Fitting a nanobody to a charged helical face of a plant peptidylprolyl isomerase

The site on this flowering-plant peptidylprolyl isomerase is largely helical and crowded with charge, with a few nonpolar side chains set among its acids and bases. Covering those side chains means stripping water from their polar neighbors, which then need new partners. No laboratory measurements enter here; structures and binding effects are all computational predictions.

Target sequence: MQREKGTEAVVAPLPASSHLCRRRHTSRCHRCRCSLSSQPLGVVAPLTVSFDIASGVEKESWDMSTPEKIEAAGKKKEDGNALFKAGKYARAAKRYEKAVKYIEYDSSFGEEEKKQAKALKVACNLNDAACKLKLKEYKQAEKLCTKVLELESRNVKALYRRAQAYIQLADLDLAEFDIKKALEIDPDNR

Starting nanobody: QVQLVETGGGSVQAGDSLTLSCAASERISSLKAIGWYRQVPGKEREPVAALYIDTGGTNYADSVEGRFTISRDNAKNTMYLRMSSLKPEDTAVYYCAAIDRGSSNGRFGYWGQGTQVTVSS

Backbone model:
């Protein structure tokens, strides 16, 4: 389900969020339903509902503090790792993708939190790309590695995994280019 | 089948910026990938930048990373290489290149005739 992009690849900042919502206390929540009364300060969603498999407990992203988002992403990454070790690559991929969802909008994060979020995005997208390679979903693997390279342009694992995807897509010059760059960065990685 | 024509080369000073253009005879959407190569006389042509059309994925030679940007304008059927912080080592003939979507081996098979870029100290 990949869409060809007709736009330039110059800068891809996250979309601007809508302005601050002044209706933090817009509706009276029943206590047994949700905790909407505790909205994060300075962050005005779009309203996002987590599709976590944790049954019976859904917490909207605008209800989560930045530390809670980072913790949730870390736990989802660990869930994905366990599924990966069990050889359940499709399920592992979904966990990594959910991990990234918790932290994808980080413009309001502090400097340390942005650094933590960046590290989690890199690790989750690399691991998701490994899942996609196992599942032979090469276009998706290439896309995930490209996201990593936007954050860390010298990430050798991403270059090699993207090259693996390009080889399977019969895009040999692109694969060769990624391999050449990886060898220039780390010549001992043969 | 695909015709590529580079423009925008010239002589500049170290530290300057320059943008190369490459007009394509066919729609950019009919290509699988676009790229820029360069060649110093007496040396092999080397890759500088590439862009995979389907995903927008890019790659840059380590020597130009952070200074050069590949892009495209589908409405104008034109690809670009924006070069900033130019160094004398960037002096070369620059070629735009493309992989046709029907390519079976993923090799850059369409090339422009090149445009000279000269960067003085």
């Amino acid at each position: 389900m990949q869409r060809e992009k007709g736009t330039e690849a110059v800068v891809a900042p996250l979309p601007a969020s809508s302005h601050l919502c002044r209706r933090r206390h817009t509706s009276r929540c029943h206590r047994c339903r949700c905790s909407l009364s505790s909205q994060p300060l300075g962050v005005v969603a779009p309203l996002t509902v987590s599709f976590d498999i944790a049954s019976g407990v859904e917490k909207e992203s605008w209800d989560m503090s930045t530390p809670e988002k980072i913790e949730a992403a870390g736990k989802k990454k660990e869930d994905g790792n366990a599924l990966f070790k069990a050889g359940k690559y499709a399920r592992a991929a979904k966990r990594y993708e959910k991990a990234v969802k918790y932290i994808e909008y980080d413009s309001s994060f502090g400097e340390e939190e942005k650094k933590q979020a960046k590290a989690l995005k890199v690790a989750c997208n690399l691991n998701d790309a490994a899942c996609k390679l196992k599942l032979k979903e090469y276009k998706q693997a290439e896309k995930l590695c490209t996201k990593v390279l936007e954050l860390e342009s010298r990430n050798v694992k991403a270059l090699y995994r993207r090259a693996q995807a390009y080889i399977q897509l019969a895009d040999l010059d692109l694969a060769e280019f990624d391999i050449k760059k990886a060898l220039e960065i780390d010549p001992d990685n043969r | 089948q695909v015709q590529l024509v580079e423009t925008g080369g010239g002589s500049v000073q170290a530290g300057d910026s320059l943008t190369l253009s490459c007009a394509a005879s066919e729609r950019i959407s009919s290509l699988k990938a676009i790229g820029w190569y360069r060649q110093v006389p007496g040396k092999e042509r080397e890759p500088v930048a590439a862009l995979y059309i389907d995903t927008g994925g890019t790659n840059y030679a380590d020597s130009v990373e952070g200074r050069f940007t590949i892009s495209r304008d589908n409405a104008k059927n034109t690809m670009y290489l924006r070069m900033s912080s130019l160094k004398p080592e960037d002096t070369a003939v620059y070629y735009c290149a493309a992989i046709d979507r029907g390519s079976s081996n993923g090799r850059f098979g369409y090339w422009g005739q090149g445009t000279q870029v000269t960067v003085s100290s």

Numbering is sequential along each chain. All mutations are in the nanobody, which ends at 121, so higher numbers always belong to the target. At the start, CDR2 and the framework lie against target Leu174 and Phe177, while CDR3 follows the stretch from Ala170 to Asp173. Each mutant is compared with the parent sequence, the best design so far.

In terms of binding, A33D with A50F and R107W is a large predicted step backward from the parent sequence. No reliable pose emerges. Aspartate puts charge where Ala33 touched Leu174, phenylalanine adds bulk beside Phe177, and tryptophan cannot reproduce the salt bridges from Arg107 to Asp173 and Glu176. Any of these could contribute.

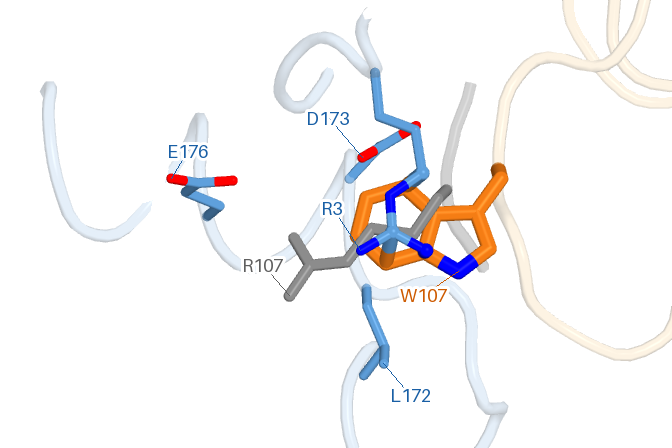
R107W near target Leu172, Asp173 and Glu176, with the old side chain gray, the new one orange and target residues blue. Here and below, any dashes link polar atoms that lie close in one sampled model; some don't hold up in repeat predictions, and the text doesn't count them.

The short version for Y52E, N59Y and G106V: much worse predicted binding. The placement becomes uncertain. Tyr52 lay against Glu142 and hydrogen-bonded to Asp171, acids that could repel a glutamate. Asn59 bonded to Asp178 and the Phe177 backbone, while Gly106 paired backbone to backbone with Ala170, Leu172 and Asp173. Larger residues may fit neither spot.

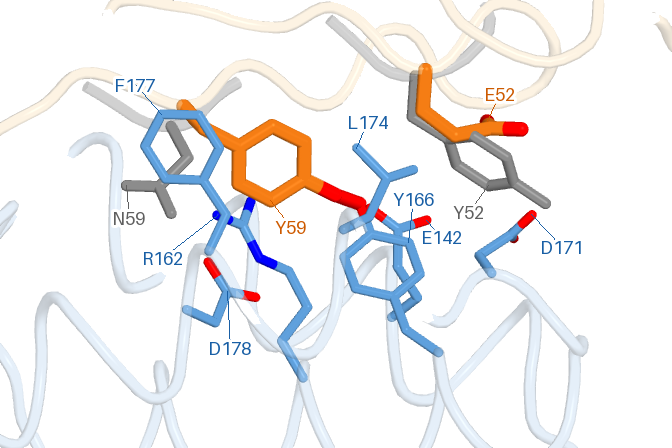
Y52E and N59Y with target Glu142, Asp171, Phe177 and Asp178.

Next come T58S, N59Y, R101K and G106I: predicted binding deteriorates sharply. Again the complex is poorly defined. Thr58 reached Arg162 through its backbone and Arg101 had no steady partner, so those conservative swaps look less suspect than the added bulk at 59 and 106.

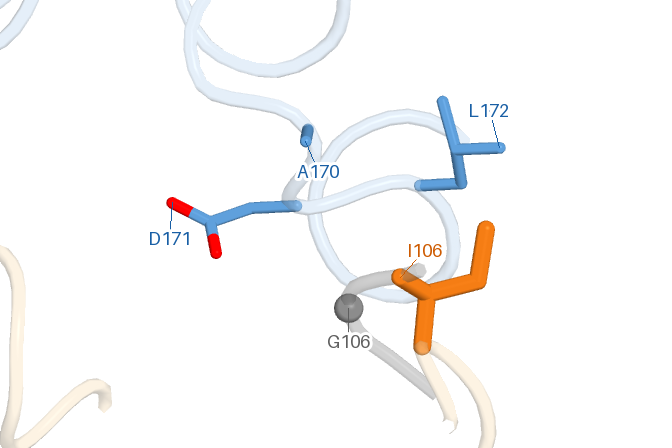
G106I beside target Ala170, Asp171 and Leu172.

For binding, A50Y with S104P and F108S is a predicted improvement, and this mutant becomes the parent sequence. Ala50 touched only Phe177, whereas the tyrosine ring also covers Leu174. Ser108 trades phenylalanine's packing for a further hydrogen bond to Asp173, and Pro104 only grazes Ala170, as serine did. The pose shifts, bringing Pro47 to Lys180, Asn59 to Lys181 and Asp62 to Glu184, while Tyr52 leaves Glu142 and Tyr166. No mutation can be credited alone.

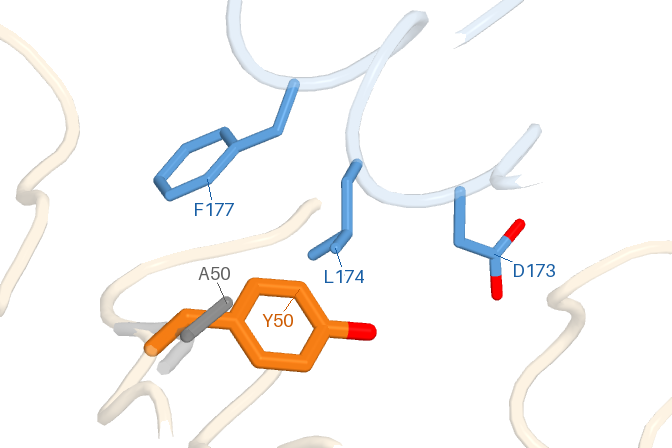
A50Y with target Asp173, Leu174 and Phe177.

The short version for I99V, N105S, G106D and R107Y: binding is expected to be far weaker. No dependable pose is found. Valine shortens the side chain resting on Leu174, and serine the one on Leu172. Adding Asp106 while removing Arg107 also turns this part of CDR3 negative, plausibly a poor match for Asp173 and Glu176.

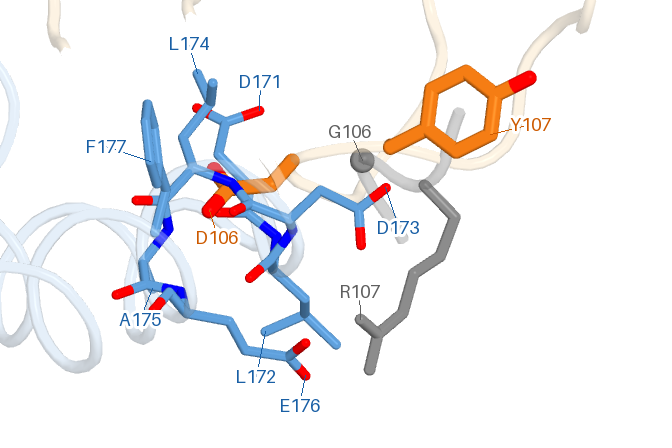
R107Y and G106D laid onto the earlier pose, near target Asp171, Asp173 and Glu176.

P104F with R107W: modelled binding falls steeply versus the parent sequence. Phe104 now packs against Ala170, and Trp107 against Asp173 and Leu174. However, the arginine's salt bridges disappear, along with the backbone bonds from Asn105 to Leu172 and Gly106 to Ala170. Aromatic surface appears to be a poor substitute for charge pairing here.

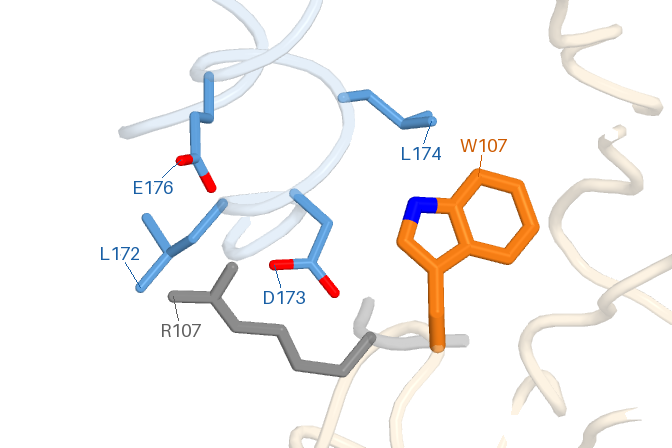
R107W with target Leu172, Asp173, Leu174 and Glu176.

In binding terms, K32R with R107V is a large predicted setback. The model cannot settle on a pose. Arginine keeps the charge with which Lys32 paired with Asp171, but valine offers nothing to Asp173 or Glu176, making position 107 the likelier cause.

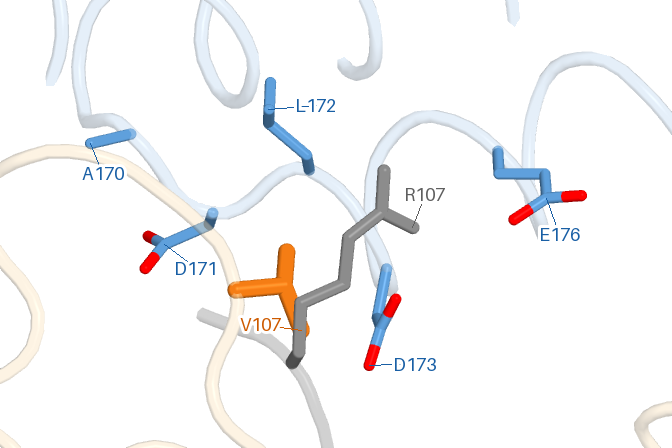
R107V near target Leu172, Asp173 and Glu176.

The short version for Y52S and R107P: much poorer computed binding. This complex is also unresolved. Serine removes the ring that rested on Leu174. Proline removes Arg107's charge and backbone NH, and may distort the loop as well.

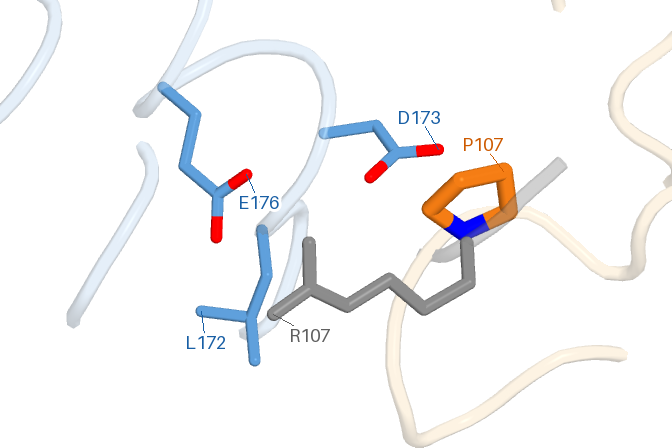
R107P laid onto the earlier pose beside target Leu172, Asp173 and Glu176.

K32S, Y50P, N59T and R107H: computed binding deteriorates greatly. With no trustworthy pose, only the old contacts offer clues. Serine and mostly neutral histidine replace the cations that faced Asp171 and Asp173. Proline removes the ring over Leu174 and Phe177, and threonine may not reach Asn59's partners, Asp178 and Lys181.

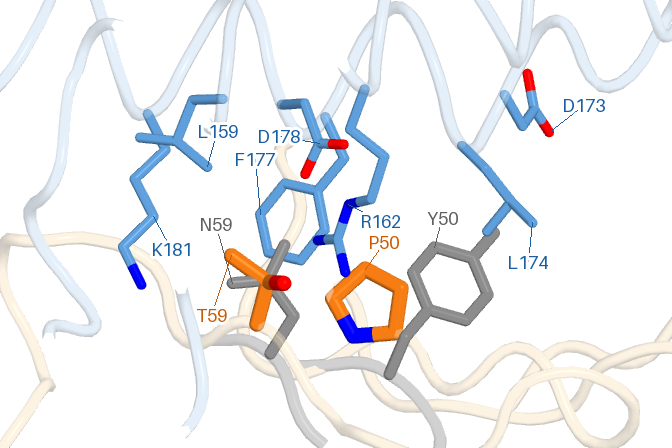
N59T and Y50P laid onto the earlier pose, with target Leu174, Phe177, Asp178 and Lys181.

For binding, Y50A with Y52R, I99R and S108F is predicted to be a long step backward. Both new arginines form salt bridges with Asp171, and Phe108 packs on Asp173. Yet positions 50 and 99 both let go of Leu174, and Lys32 stops packing on Asp171. Crowding cations around one acid, at the cost of nonpolar contact, may explain the loss.

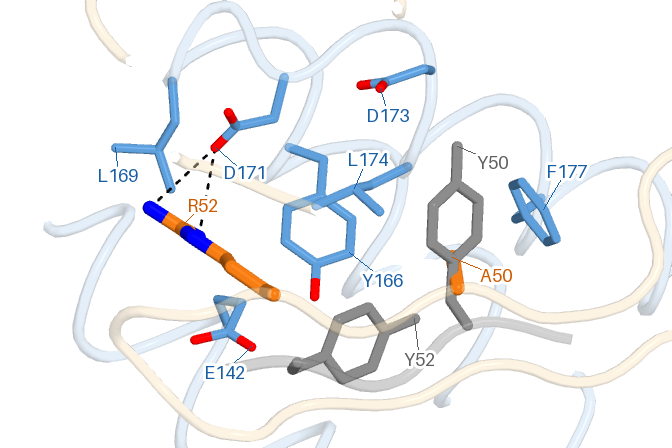
Y52R and Y50A with target Tyr166, Asp171, Leu174 and Phe177.

The short version for A33F, Y52L, N105L and R107Y: binding is predicted to be far weaker. No convincing arrangement is obtained. Phenylalanine may crowd Leu174, which Ala33 only brushed, and leucines change the packing on Leu174 and Leu172. Arg107's salt bridges are again given up, though their share of the loss cannot be separated.

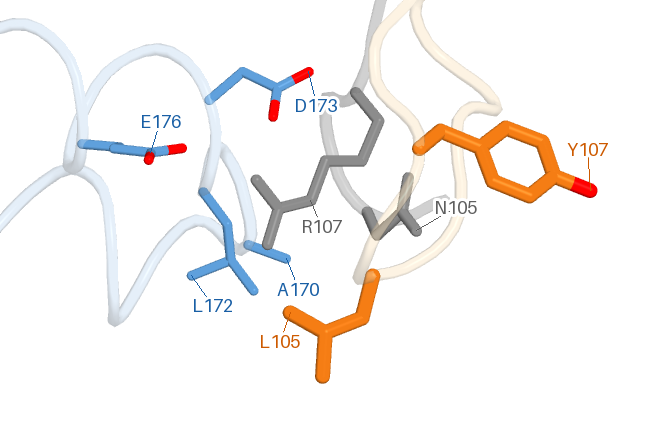
R107Y and N105L near target Ala170, Leu172, Asp173 and Glu176.

I99L with S108F: predicted binding improves, and this mutant is the new parent sequence. The restored Phe108 packs against Asp173 and Leu174 and keeps the backbone bond to Asp173. Leu99 leaves Leu174, but Ala33 regains it, and Tyr50 adds hydrogen bonds to Arg162 and Tyr166. These gains seem to outweigh the CDR3 backbone bonds lost at Ala170 and from Asn105.

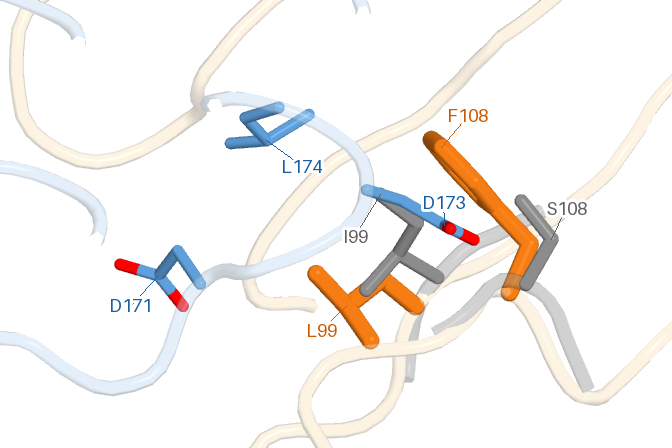
S108F and I99L with target Asp171, Asp173 and Leu174.

In terms of predicted binding, Y50A with G57S is neither a gain nor a loss, so the parent sequence stays. Alanine keeps contact with Phe177 but loses Leu174 and the tyrosine's bonds to Arg162, Tyr166 and Asp178. Ser57 only skims the target. Renewed contacts from Leu99 to Leu174, Asp62 to Ile185 and Asn105 to Leu172 may compensate, so Tyr50 seems dispensable in this setting.

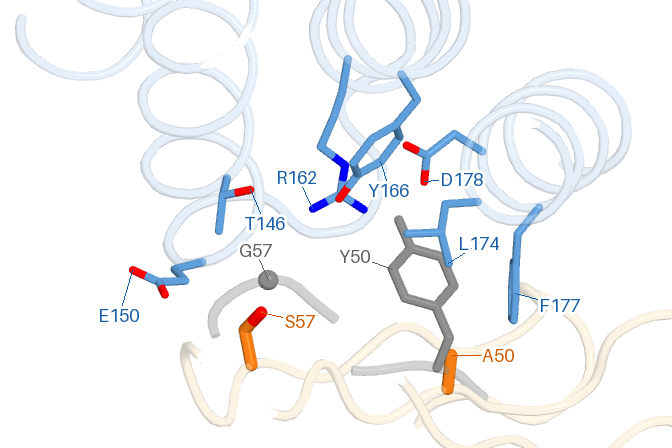
Y50A and G57S with target Thr146, Arg162, Leu174 and Phe177.

The short version for T55S, G57S, N59Y and G106V: much worse binding is expected. The pose is again unreliable. Serine can still offer the hydroxyl that Thr55 gave Glu142, and G57S has just appeared in a neutral mutant. Suspicion returns to positions 59 and 106, whose hydrogen bonds may need compact residues.

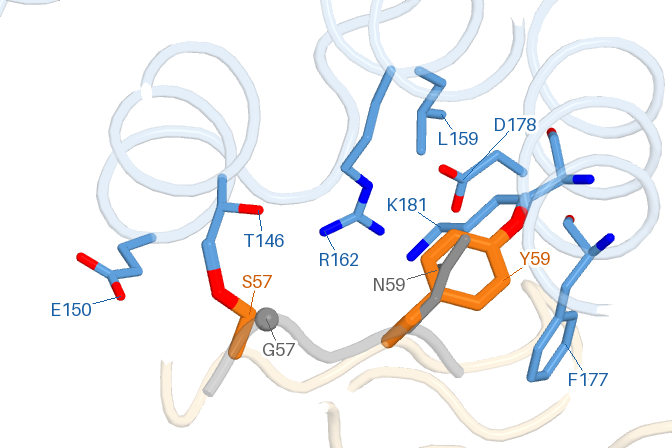
N59Y and G57S with target Thr146, Phe177, Asp178 and Lys181.

Y52R, G57S, L99I and N105D: modelled binding improves, and all are carried into the parent sequence. Where Tyr52 packed against Glu142, arginine forms a salt bridge with it, also bonding to Tyr166 and staying on Leu174. Ile99 returns to Leu174, Asp105 pairs with the Leu172 backbone, and Ser57 remains peripheral. Earlier, alongside Arg99 and Ala50, Arg52 paired with Asp171 instead, so its value probably depends on its neighbors.

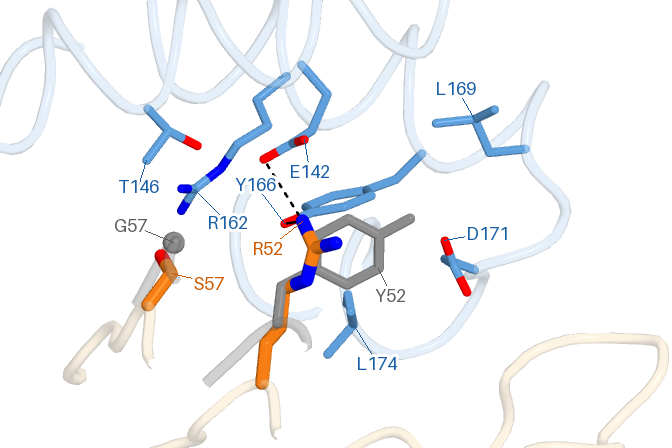
Y52R and G57S with target Glu142, Thr146, Tyr166 and Leu174.

For binding, K32F with A33N, N59A and G106Y is a major predicted step backward. No pose can be trusted. The new side chains cannot supply Lys32's salt bridge to Asp171 or Asn59's bonds to Asp178 and Lys181. Asn33 adds polarity beside Leu174, and Tyr106 may obstruct the close backbone approach that glycine allows.

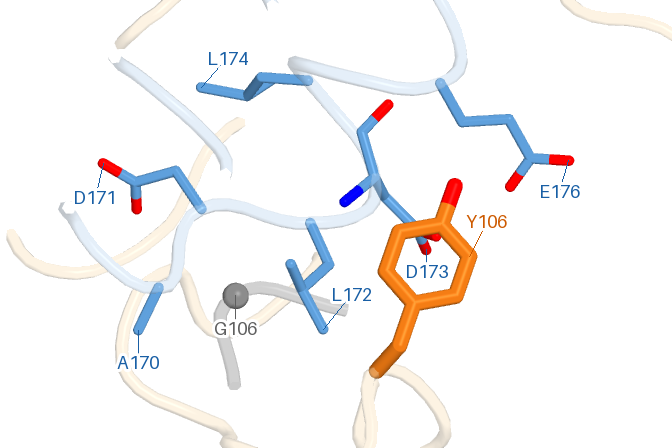
G106Y laid onto the earlier pose, along target Ala170 to Leu174.

The short version for R52K, S57E, D105N and F108L: worse predicted binding. Lys52 keeps the links to Glu142 and Tyr166 but loses Leu174. Glu57 gains a salt bridge to Arg162 while sitting near the like charge of Glu142, and Tyr50 loses its bonds to Arg162 and Asp178, as does Asn59 its bond to Lys181. Positions 105 and 108 keep their contacts, which points to CDR2 as the probable source.

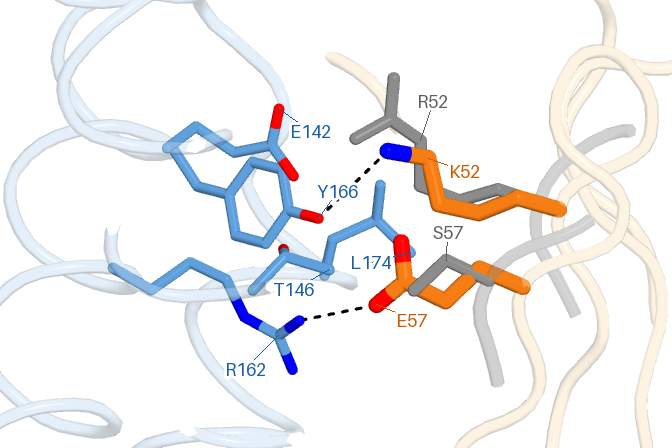
R52K and S57E with target Glu142, Thr146, Arg162 and Tyr166.

Y50T with F108R: predicted binding deteriorates sharply. Threonine touches Phe177 but loses Leu174, Arg162 and Asp178, and Ile99 also comes off Leu174. Arg108 keeps the old contacts with Asp173 without gaining a salt bridge. Because alanine was tolerated at 50, losing the ring is an incomplete explanation; an unpaired charge at 108 and a less covered Leu174 may contribute.

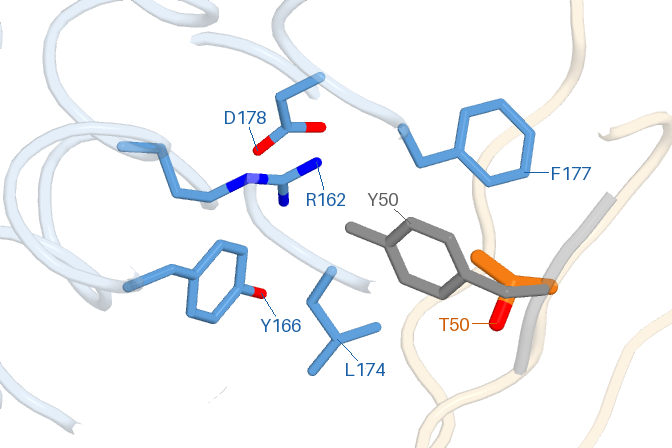
Y50T with target Arg162, Leu174, Phe177 and Asp178.

The best design overall is the mutant made by Y52R, G57S, L99I and N105D. It differs from the start by A50Y, Y52R, G57S, S104P and N105D, has a confidently modelled interface, and is predicted to bind far better.

Final nanobody: QVQLVETGGGSVQAGDSLTLSCAASERISSLKAIGWYRQVPGKEREPVAYLRIDTGSTNYADSVEGRFTISRDNAKNTMYLRMSSLKPEDTAVYYCAAIDRGSPDGRFGYWGQGTQVTVSS

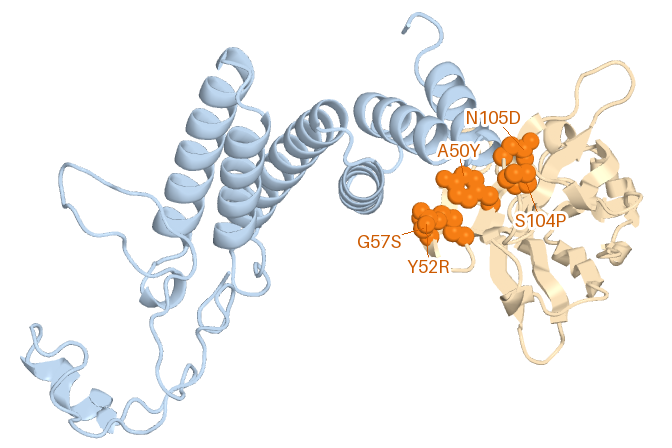
The whole final complex, with the target pale blue, the binder pale orange and side chains that differ from the start as orange spheres.

The predictions favor a binder that covers target Leu174 and Phe177 while pairing the surrounding charges. Tyr50, Ile99 and Arg52 share Leu174, and Pro47, Tyr50 and Asn59 meet Phe177. Position 50 can be tyrosine or, in some settings, alanine. Position 99 suits a branched nonpolar residue, and phenylalanine at 108 features in the best designs. Cations face the target's acids: Lys32 at Asp171, Arg52 at Glu142 and Arg107 at Asp173. Asn59 bonds to Asp178 and Lys181, while framework Asp62 and Glu65 pair with Arg154 and Lys181.

Above all, the predictions favor keeping Gly106, for close backbone pairing, and Arg107, for charge. Every mutant replacing either is computed to bind far worse, although each carries other mutations too. They also argue, less firmly, against replacing Asn59, introducing arginine at 99 or 108, and placing an acid near Glu142.